The target is a DUF4942 domain-containing protein from Gammaproteobacteria, possibly a single domain of it.

Target sequence: MIIEQFINEKITQIRAYITAVINHSLHYTELDKFVENTMAEWTLLQVSDETPNNARERVFWHIMHELSLHSANELDYDLYLKSEISTCLEFFSGTGSYPIDCIGWRPIP

Starting minibinder sequence: QRFDLWAALAEAKERGLPGPAREFLRELRRELAAREARGEPVGPSSLSPETQRRIAEEFRRALYEN

Predicted structure:
């Protein structure tokens, strides 16, 4: 399905971007750009169904909202943001549990 | 009609993402997660009209009255 393919590809990419920013091998503005570009691509799909397909998609929208609410440079010093991001990444890798406070609403035009 | 976390974020960002609006959206998200943990419906279409009116009013204050 086109939505599931989009989400899985963006999960793979966002994991790589976040890891690179945390390791200082990528400037945080590149992650900020990725988040903005991903939202623009999602808008072009014109999805009207507000219900996420599965837990992975819910966690994806949760992490996207967190990164949109903050700037990626806050990963260097905001313990709350770091903890939230880490929990999401562990879930994506299969080593962690579904985040307790996850609200994963789809953006709907 | 319904309160939408993403639409609220977009509006806040157009106004420079004021600190109170950012804090409100963070706390609201936690409140919604707590409701869901109690088994309450929390989707954008599922919130009661009273809850949606309260949230919209509080968001407007956080966004415009700082």
């Amino acid at each position: 399905m086109i939505i599931e393919q989009f989400i899985n590809e963006k999960i793979t990419q966002i994991r790589a971007y976040i890891t690179a920013v945390i390791n200082h091998s990528l400037h945080y503005t590149e992650l900020d750009k990725f988040v903005e570009n991903t939202m623009a691509e999602w808008t072009l799909l014109q999805v009207s169904d507000e219900t996420p397909n599965n837990a992975r998609e819910r966690v994806f929208w949760h992490i996207m909202h967190e990164l949109s609410l903050h700037s990626a440079n806050e990963l260097d010093y905001d313990l709350y943001l770091k903890s939230e991001i880490s929990t999401c990444l562990e879930f994506f890798s299969g080593t962690g549990s579904y985040p307790i406070d996850c609200i994963g609403w789809r953006p709907i035009p | 009609q319904r309160f939408d976390l993403w639409a609220a974020l977009a509006e806040a960002k157009e106004r420079g993402l004021p600190g109170p609006a950012r804090e409100f959206l963070r706390e609201l998200r936690r409140e919604l997660a707590a409701r869901e943990a109690r088994g309450e419906p929390v989707g954008p279409s599922s919130l009661s009209p009273e809850t949606q009116r309260r949230i919209a009013e509080e968001f407007r204050r956080a966004l415009y009255e700082n």

None of these binders has been made or tested; all structures and binding effects are predictions.

## Mutant 1: R29N

Problem. Arg29, in the binder's second helix, forms a salt bridge with target Glu66, hydrogen-bonds to His62 and rests against Ile103. Is complex formation predicted to be favoured or disfavoured by R29N?

Solution. Disfavoured. The mutant finds no reliable binding position, probably because asparagine lacks arginine's reach and charge. The starting sequence remains the working design.

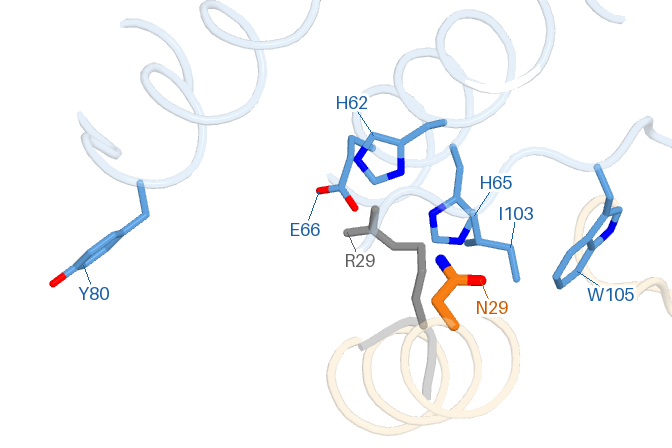
R29N near target His62, Glu66 and Ile103, with the old side chain gray, the new one orange and target residues blue. Only one of the repeated predictions is pictured each time, with dashes for its possible hydrogen bonds; the text follows the consensus of the predictions, so the two can differ.

## Mutant 2: R22M

Problem. Binder Arg22, in the same helix, lies against target Leu69 and pairs with Glu74. What is the expected binding outcome of R22M?

Solution. Probably diminished binding, with no well-defined complex. Methionine could still cover a leucine, so the missing charged tip is the likely cause.

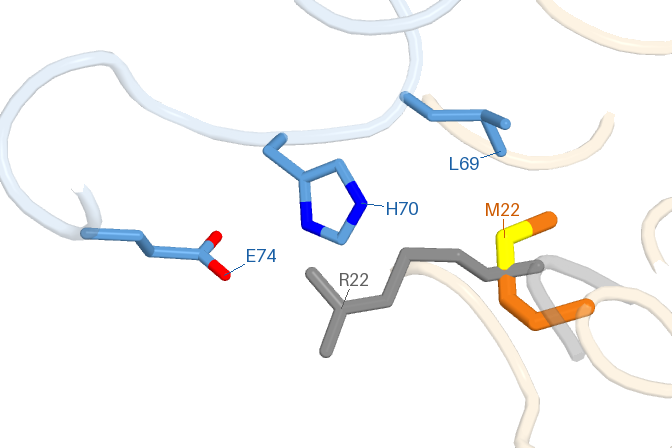
R22M near target Leu69, His70 and Glu74.

## Mutant 3: R22E

Problem. R22E reverses the charge of that same binder arginine beside target Leu69 and Glu74. In which direction does it push predicted binding?

Solution. Sharply downward, and the binder's placement is uncertain. Glutamate presumably adds repulsion from target Glu74 and Asp78 to the loss of the salt bridge.

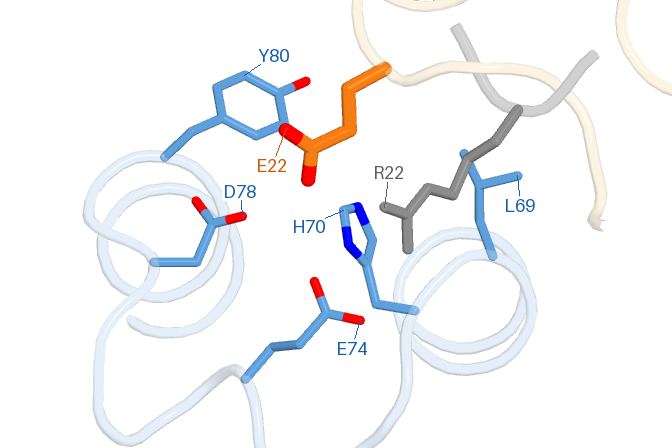
R22E near target Leu69, Glu74 and Asp78.

## Mutant 4: D4N

Problem. Asp4, in the binder's opening loop, only grazes target Trp105 and Ile108. Can D4N be regarded as beneficial for predicted engagement of the target?

Solution. No, it is essentially inconsequential. Asn4 hydrogen-bonds to the backbone of target Ile108, but other contacts come and go, and binder Arg2 loses its salt bridge. The changes may cancel, and Asp4 stays.

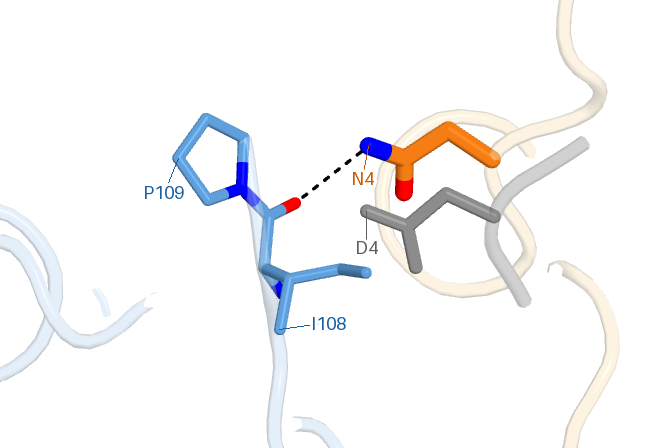
D4N near target Ile108 and Pro109.

## Mutant 5: L32I

Problem. Binder Leu32, in the second helix, sits against target Ile103 and Trp105. Is the modelled complex favoured or disfavoured by L32I?

Solution. Disfavoured, and no dependable arrangement emerges. Isoleucine is just as hydrophobic but branches closer to the backbone, which may suit both this patch and the helix less well.

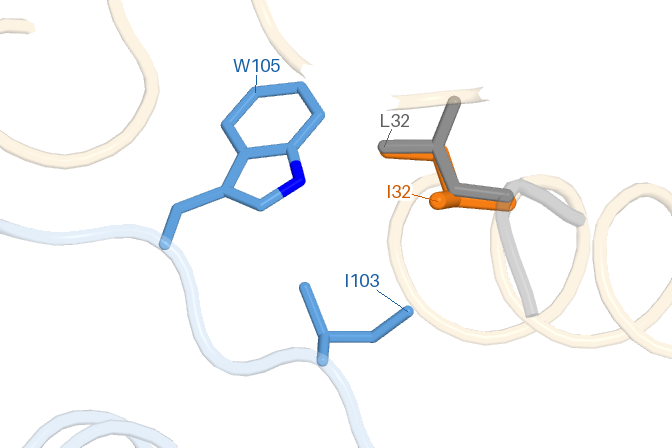
L32I near target Ile103 and Trp105.

## Mutant 6: D4F

Problem. Binder Asp4 makes only glancing contact with target Trp105 and Ile108. What is the expected binding outcome of D4F?

Solution. Probably much diminished binding, without a settled complex. Since asparagine is tolerated, the ring's bulk or hydrophobicity is a likelier cause than the lost charge.

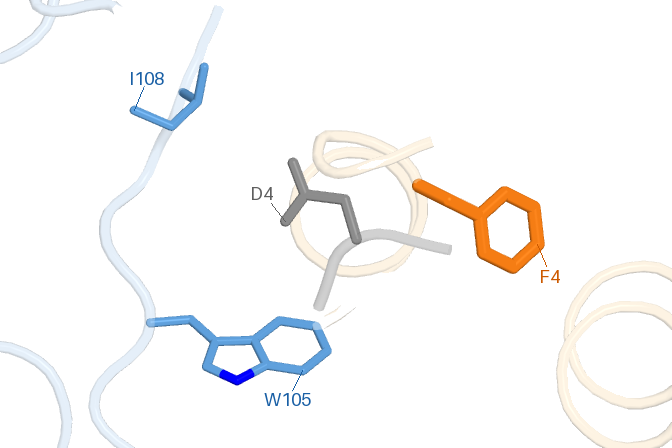
D4F near target Trp105 and Ile108.

## Mutant 7: R2M

Problem. Arg2, in the binder's opening loop, forms a salt bridge with target Glu50. Which way does R2M move predicted binding?

Solution. Nowhere; it stays about level. Met2 has no lasting contact, while binder Arg29 gains a hydrogen bond to the backbone of target Ile103. The salt bridge appears dispensable, but with nothing gained, Arg2 is retained.

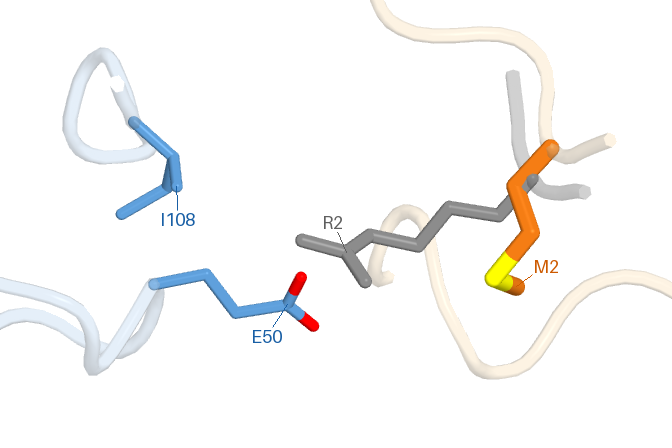
R2M near target Glu50 and Ile108.

## Mutant 8: L9G

Problem. Leu9, in the binder's first helix, nestles against target His65, Ser68 and Leu69. Is L9G expected to benefit engagement of the target?

Solution. No, it is detrimental, leaving no reliable binding position. Glycine offers no side chain to cover this stretch of target helix and may also loosen the binder's own helix.

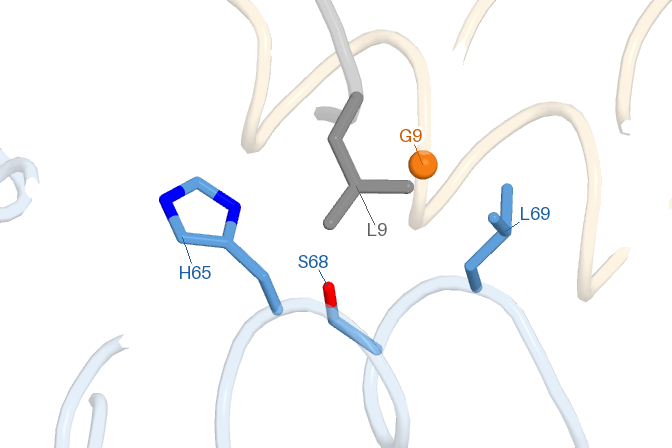
L9G near target His65, Ser68 and Leu69.

## Mutant 9: L9K

Problem. L9K puts lysine where binder Leu9 meets target His65, Ser68 and Leu69. Is complex formation predicted to be favoured or disfavoured?

Solution. Disfavoured, again without a well-defined complex. Although target Glu66 is nearby, the site seems to need leucine's branched, nonpolar shape more than a charge.

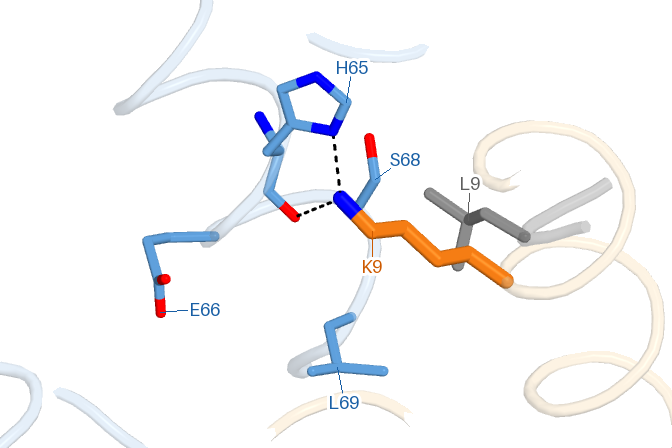
L9K near target His65, Glu66, Ser68 and Leu69.

## Mutant 10: Q52M

Problem. Gln52, in the binder's third helix, has no consistent contact with the target. What is the expected binding outcome of Q52M?

Solution. Probably improved binding. Met52 reaches target Trp105, and its flexible, nonpolar side chain plausibly suits the indole ring better than an amide does. Elsewhere, binder Arg2 and Asp4 settle against target Ile108, while binder Arg22 loses its salt bridge. Q52M joins the working design.

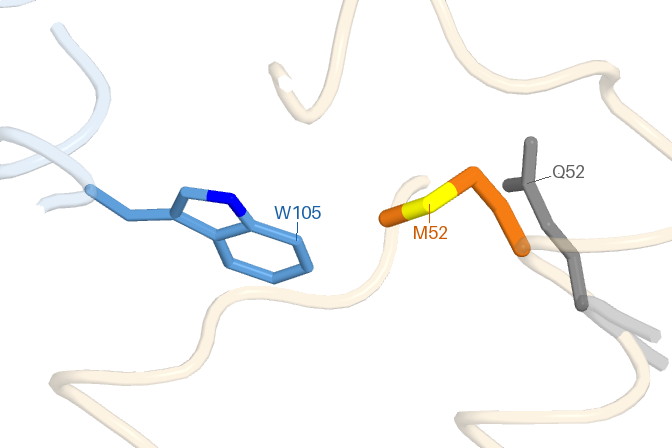
Q52M near target Trp105.

## Mutant 11: R29N with Met52 present

Problem. Binder Arg29 now pairs with target Glu84, hydrogen-bonds to the backbone of Asp101 and touches Asp101 and Ile103. In which direction does R29N push predicted binding here?

Solution. Steeply downward. Asn29 manages only a hydrogen bond to the backbone of target Cys102. The binder shifts, and its Leu5 and Trp6 lose contacts, suggesting that arginine's length and charge help position the whole interface.

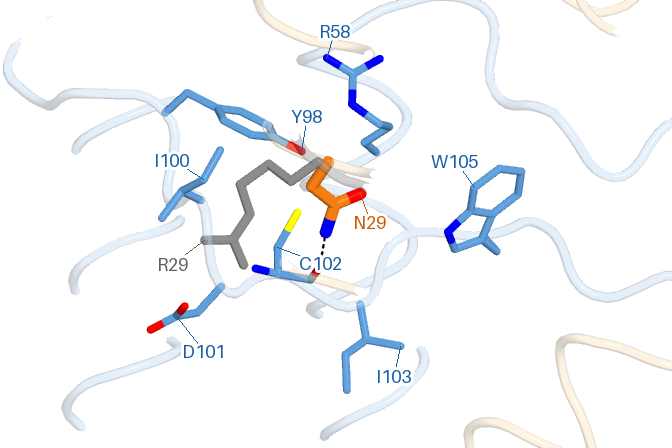
R29N near target Asp101, Cys102 and Ile103.

## Mutant 12: A12R

Problem. Binder Ala12, in the first helix, just brushes target Leu69. Can A12R be regarded as beneficial for modelled engagement?

Solution. No, it is strongly detrimental, and the binder's placement becomes uncertain. A long, charged side chain may crowd the nonpolar packing around target Leu69.

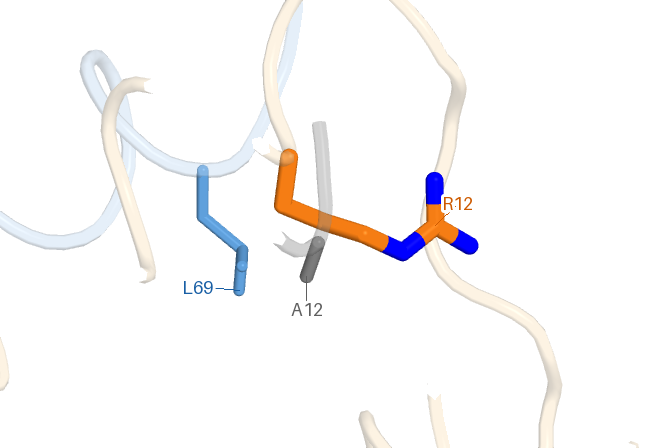
A12R near target Leu69.

## Mutant 13: G43E

Problem. Gly43, in the loop after the binder's second helix, skims target Trp105. Is the predicted complex favoured or disfavoured by G43E?

Solution. Favoured. Glu43 only lightly touches target Pro52, Arg58 and Trp105, and binder Trp6 and Pro44 shed some contacts, so packing does not explain the gain. Attraction to the positively charged Arg58 may. G43E is carried forward.

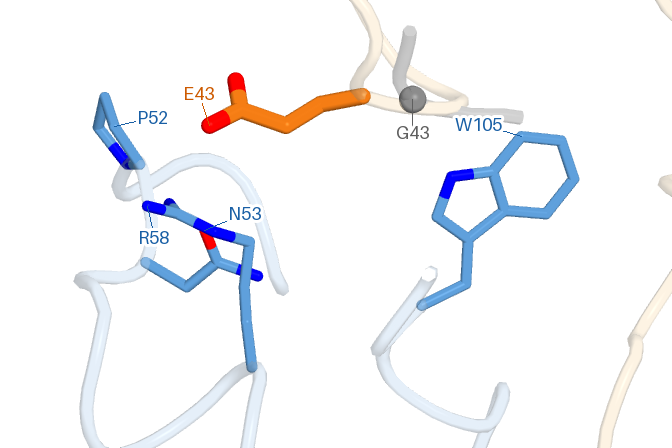
G43E near target Pro52, Arg58 and Trp105.

## Mutant 14: W6F

Problem. Binder Trp6, in the first helix, lies among target Met39, Met64, His65, Ser68 and Pro107, and its backbone hydrogen-bonds to Ser68. What is the expected binding outcome of W6F?

Solution. Probably improved binding. Phe6 gives up target Ser68 but keeps the other partners and adds Trp61 and Arg106. The smaller ring may sit better in this largely nonpolar pocket. Binder Leu9, Pro18 and Leu25 also gain contacts, and W6F enters the working design.

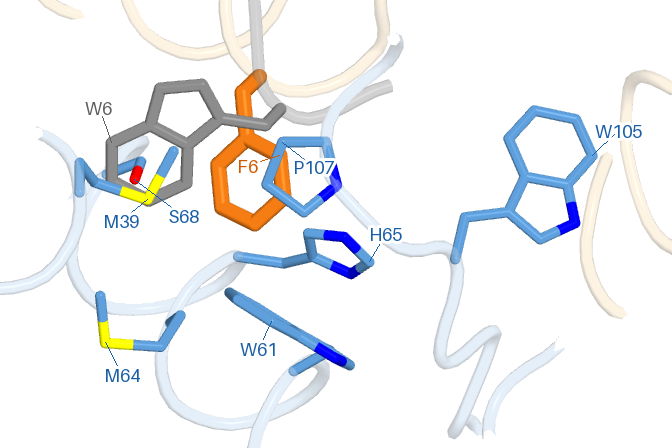
W6F among target Met39, Trp61, Met64, His65 and Pro107.

## Mutant 15: L9A

Problem. Binder Leu9 spans target His65, Ser68 and Leu69 in the working design. Where does L9A push predicted binding?

Solution. Far downward. Ala9 still touches target Ser68 and Leu69 but misses His65, and binder Lys13 and Pro18 slip off Leu69. As with glycine and lysine, the likely problem is the loss of leucine's close nonpolar fit.

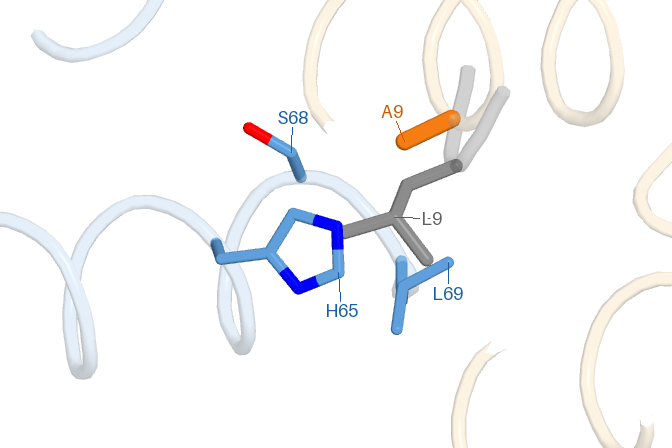
L9A near target His65, Ser68 and Leu69.

## Mutant 16: P18I

Problem. Pro18, at the start of the binder's second helix, rests on target Leu69 and His70. Is P18I predicted to benefit engagement of the target?

Solution. No, it is highly detrimental. Ile18 keeps only target Leu69. Binder Arg29 gains salt bridges, but Glu43 loses the one it now makes with target Arg58. Proline's rigid ring may be what sets this end of the helix against target His70.

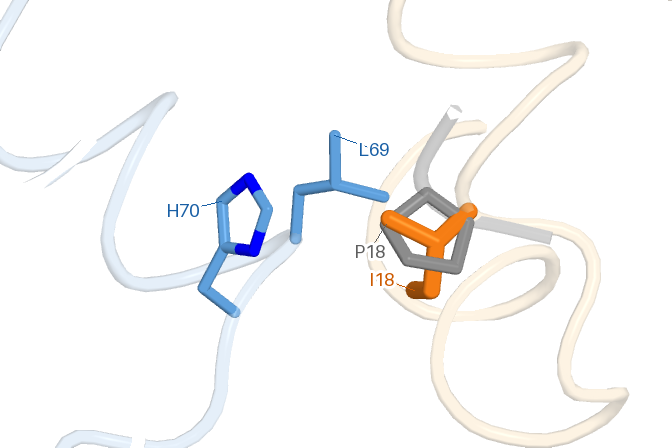
P18I near target Leu69 and His70.

## Mutant 17: V42Y

Problem. Binder Val42, in the loop after the second helix, hydrogen-bonds through its backbone to target Trp105. Is modelled complex formation favoured or disfavoured by V42Y?

Solution. Strongly disfavoured. Tyr42 leans on target Arg58 and hydrogen-bonds to the backbone of Gly104, but the bond to Trp105 disappears, and binder Asp4 and Phe6 lose contacts. The large ring probably displaces the loop.

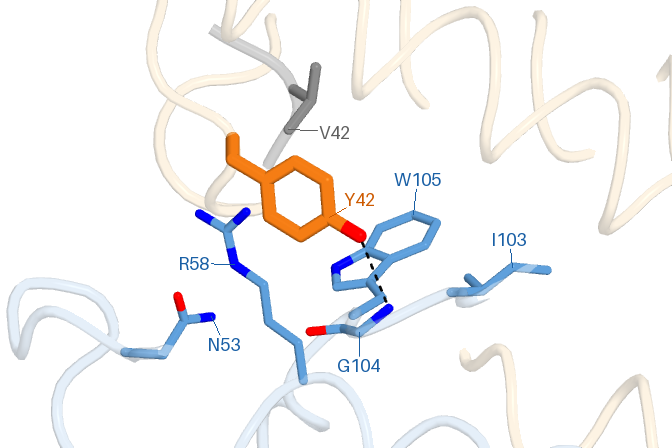
V42Y near target Arg58, Gly104 and Trp105.

## Mutant 18: G19K

Problem. Binder Gly19, early in the second helix, makes no persistent contact with the target. What is the expected binding outcome of G19K?

Solution. Probably greatly diminished binding, with no dependable complex. Contacts do not explain this; the backbone between binder Pro18 and Pro20 may need glycine's conformational freedom.

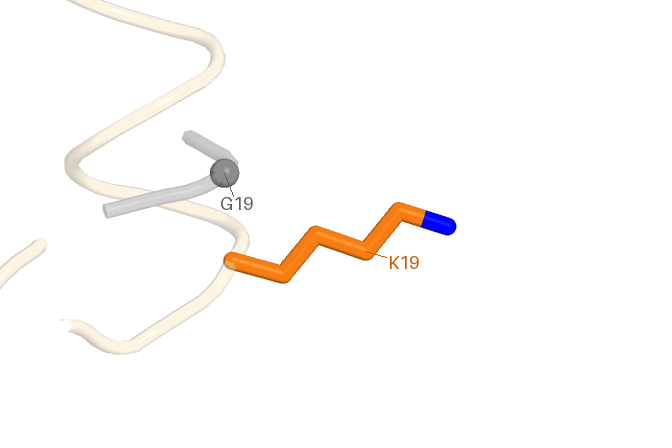
G19K, with no target residue close enough to be drawn.

## Mutant 19: P18L

Problem. P18L puts leucine where binder Pro18 touches target Leu69 and His70. In which direction does it push predicted binding?

Solution. Sharply downward. Like isoleucine, Leu18 keeps target Leu69 and loses His70. Binder Arg29 again gains salt bridges, but Arg22, Leu25 and Pro44 lose packing. Hydrophobicity alone seems unable to replace proline's shape.

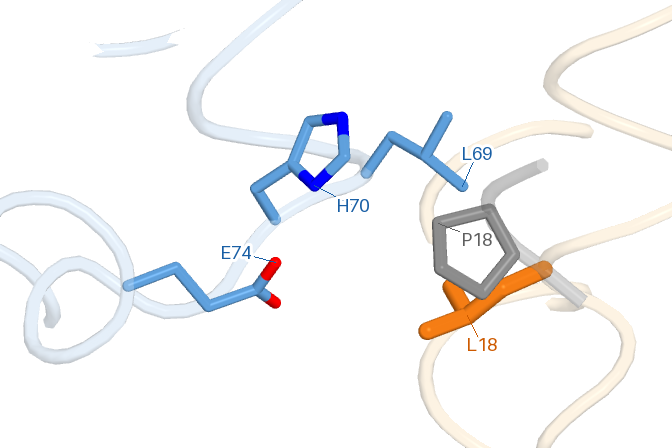
P18L near target Leu69, His70 and Glu74.

## What the target asks of a binder

The best design carries Q52M, G43E and W6F. It is predicted to bind far better than the starting design, through a confidently modelled interface.

Final sequence: QRFDLFAALAEAKERGLPGPAREFLRELRRELAAREARGEPVEPSSLSPETMRRIAEEFRRALYEN

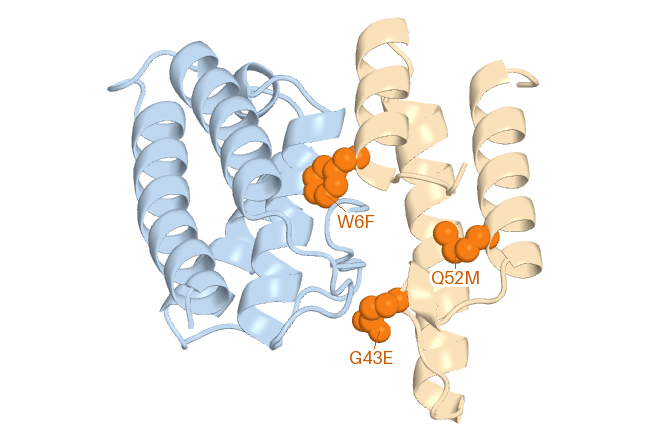
The final complex, with the target pale blue, the binder pale orange and the replaced side chains as orange spheres.

The predictions favour well-fitted nonpolar side chains in three areas. Binder position 6 prefers phenylalanine to tryptophan in the pocket lined by target Met39, Trp61, Met64, His65 and Pro107. Binder Leu9 and Pro18 cover the helix end around target Leu69. Binder Leu32 and Met52 meet target Trp105, while binder Leu5, Leu25 and Leu28, none of them varied, help cover neighbouring Ile103.

Around these areas, the predictions favour arginine at binder positions 22 and 29, which finally hydrogen-bond to target His70 and to the backbone of Ile100 and Cys102, respectively. They also favour glutamate at binder position 43, facing target Arg58, and valine at 42, whose backbone bonds to target Trp105. The charges at binder positions 2 and 4 appear optional.

The predictions argue against shrinking or charging binder Leu9, swapping Leu32 for isoleucine, removing either of those arginines, or disturbing Pro18 and Gly19. They also disfavour the large side chains tried at binder positions 4, 12 and 42, so sparse contact should not be taken to mean spare room.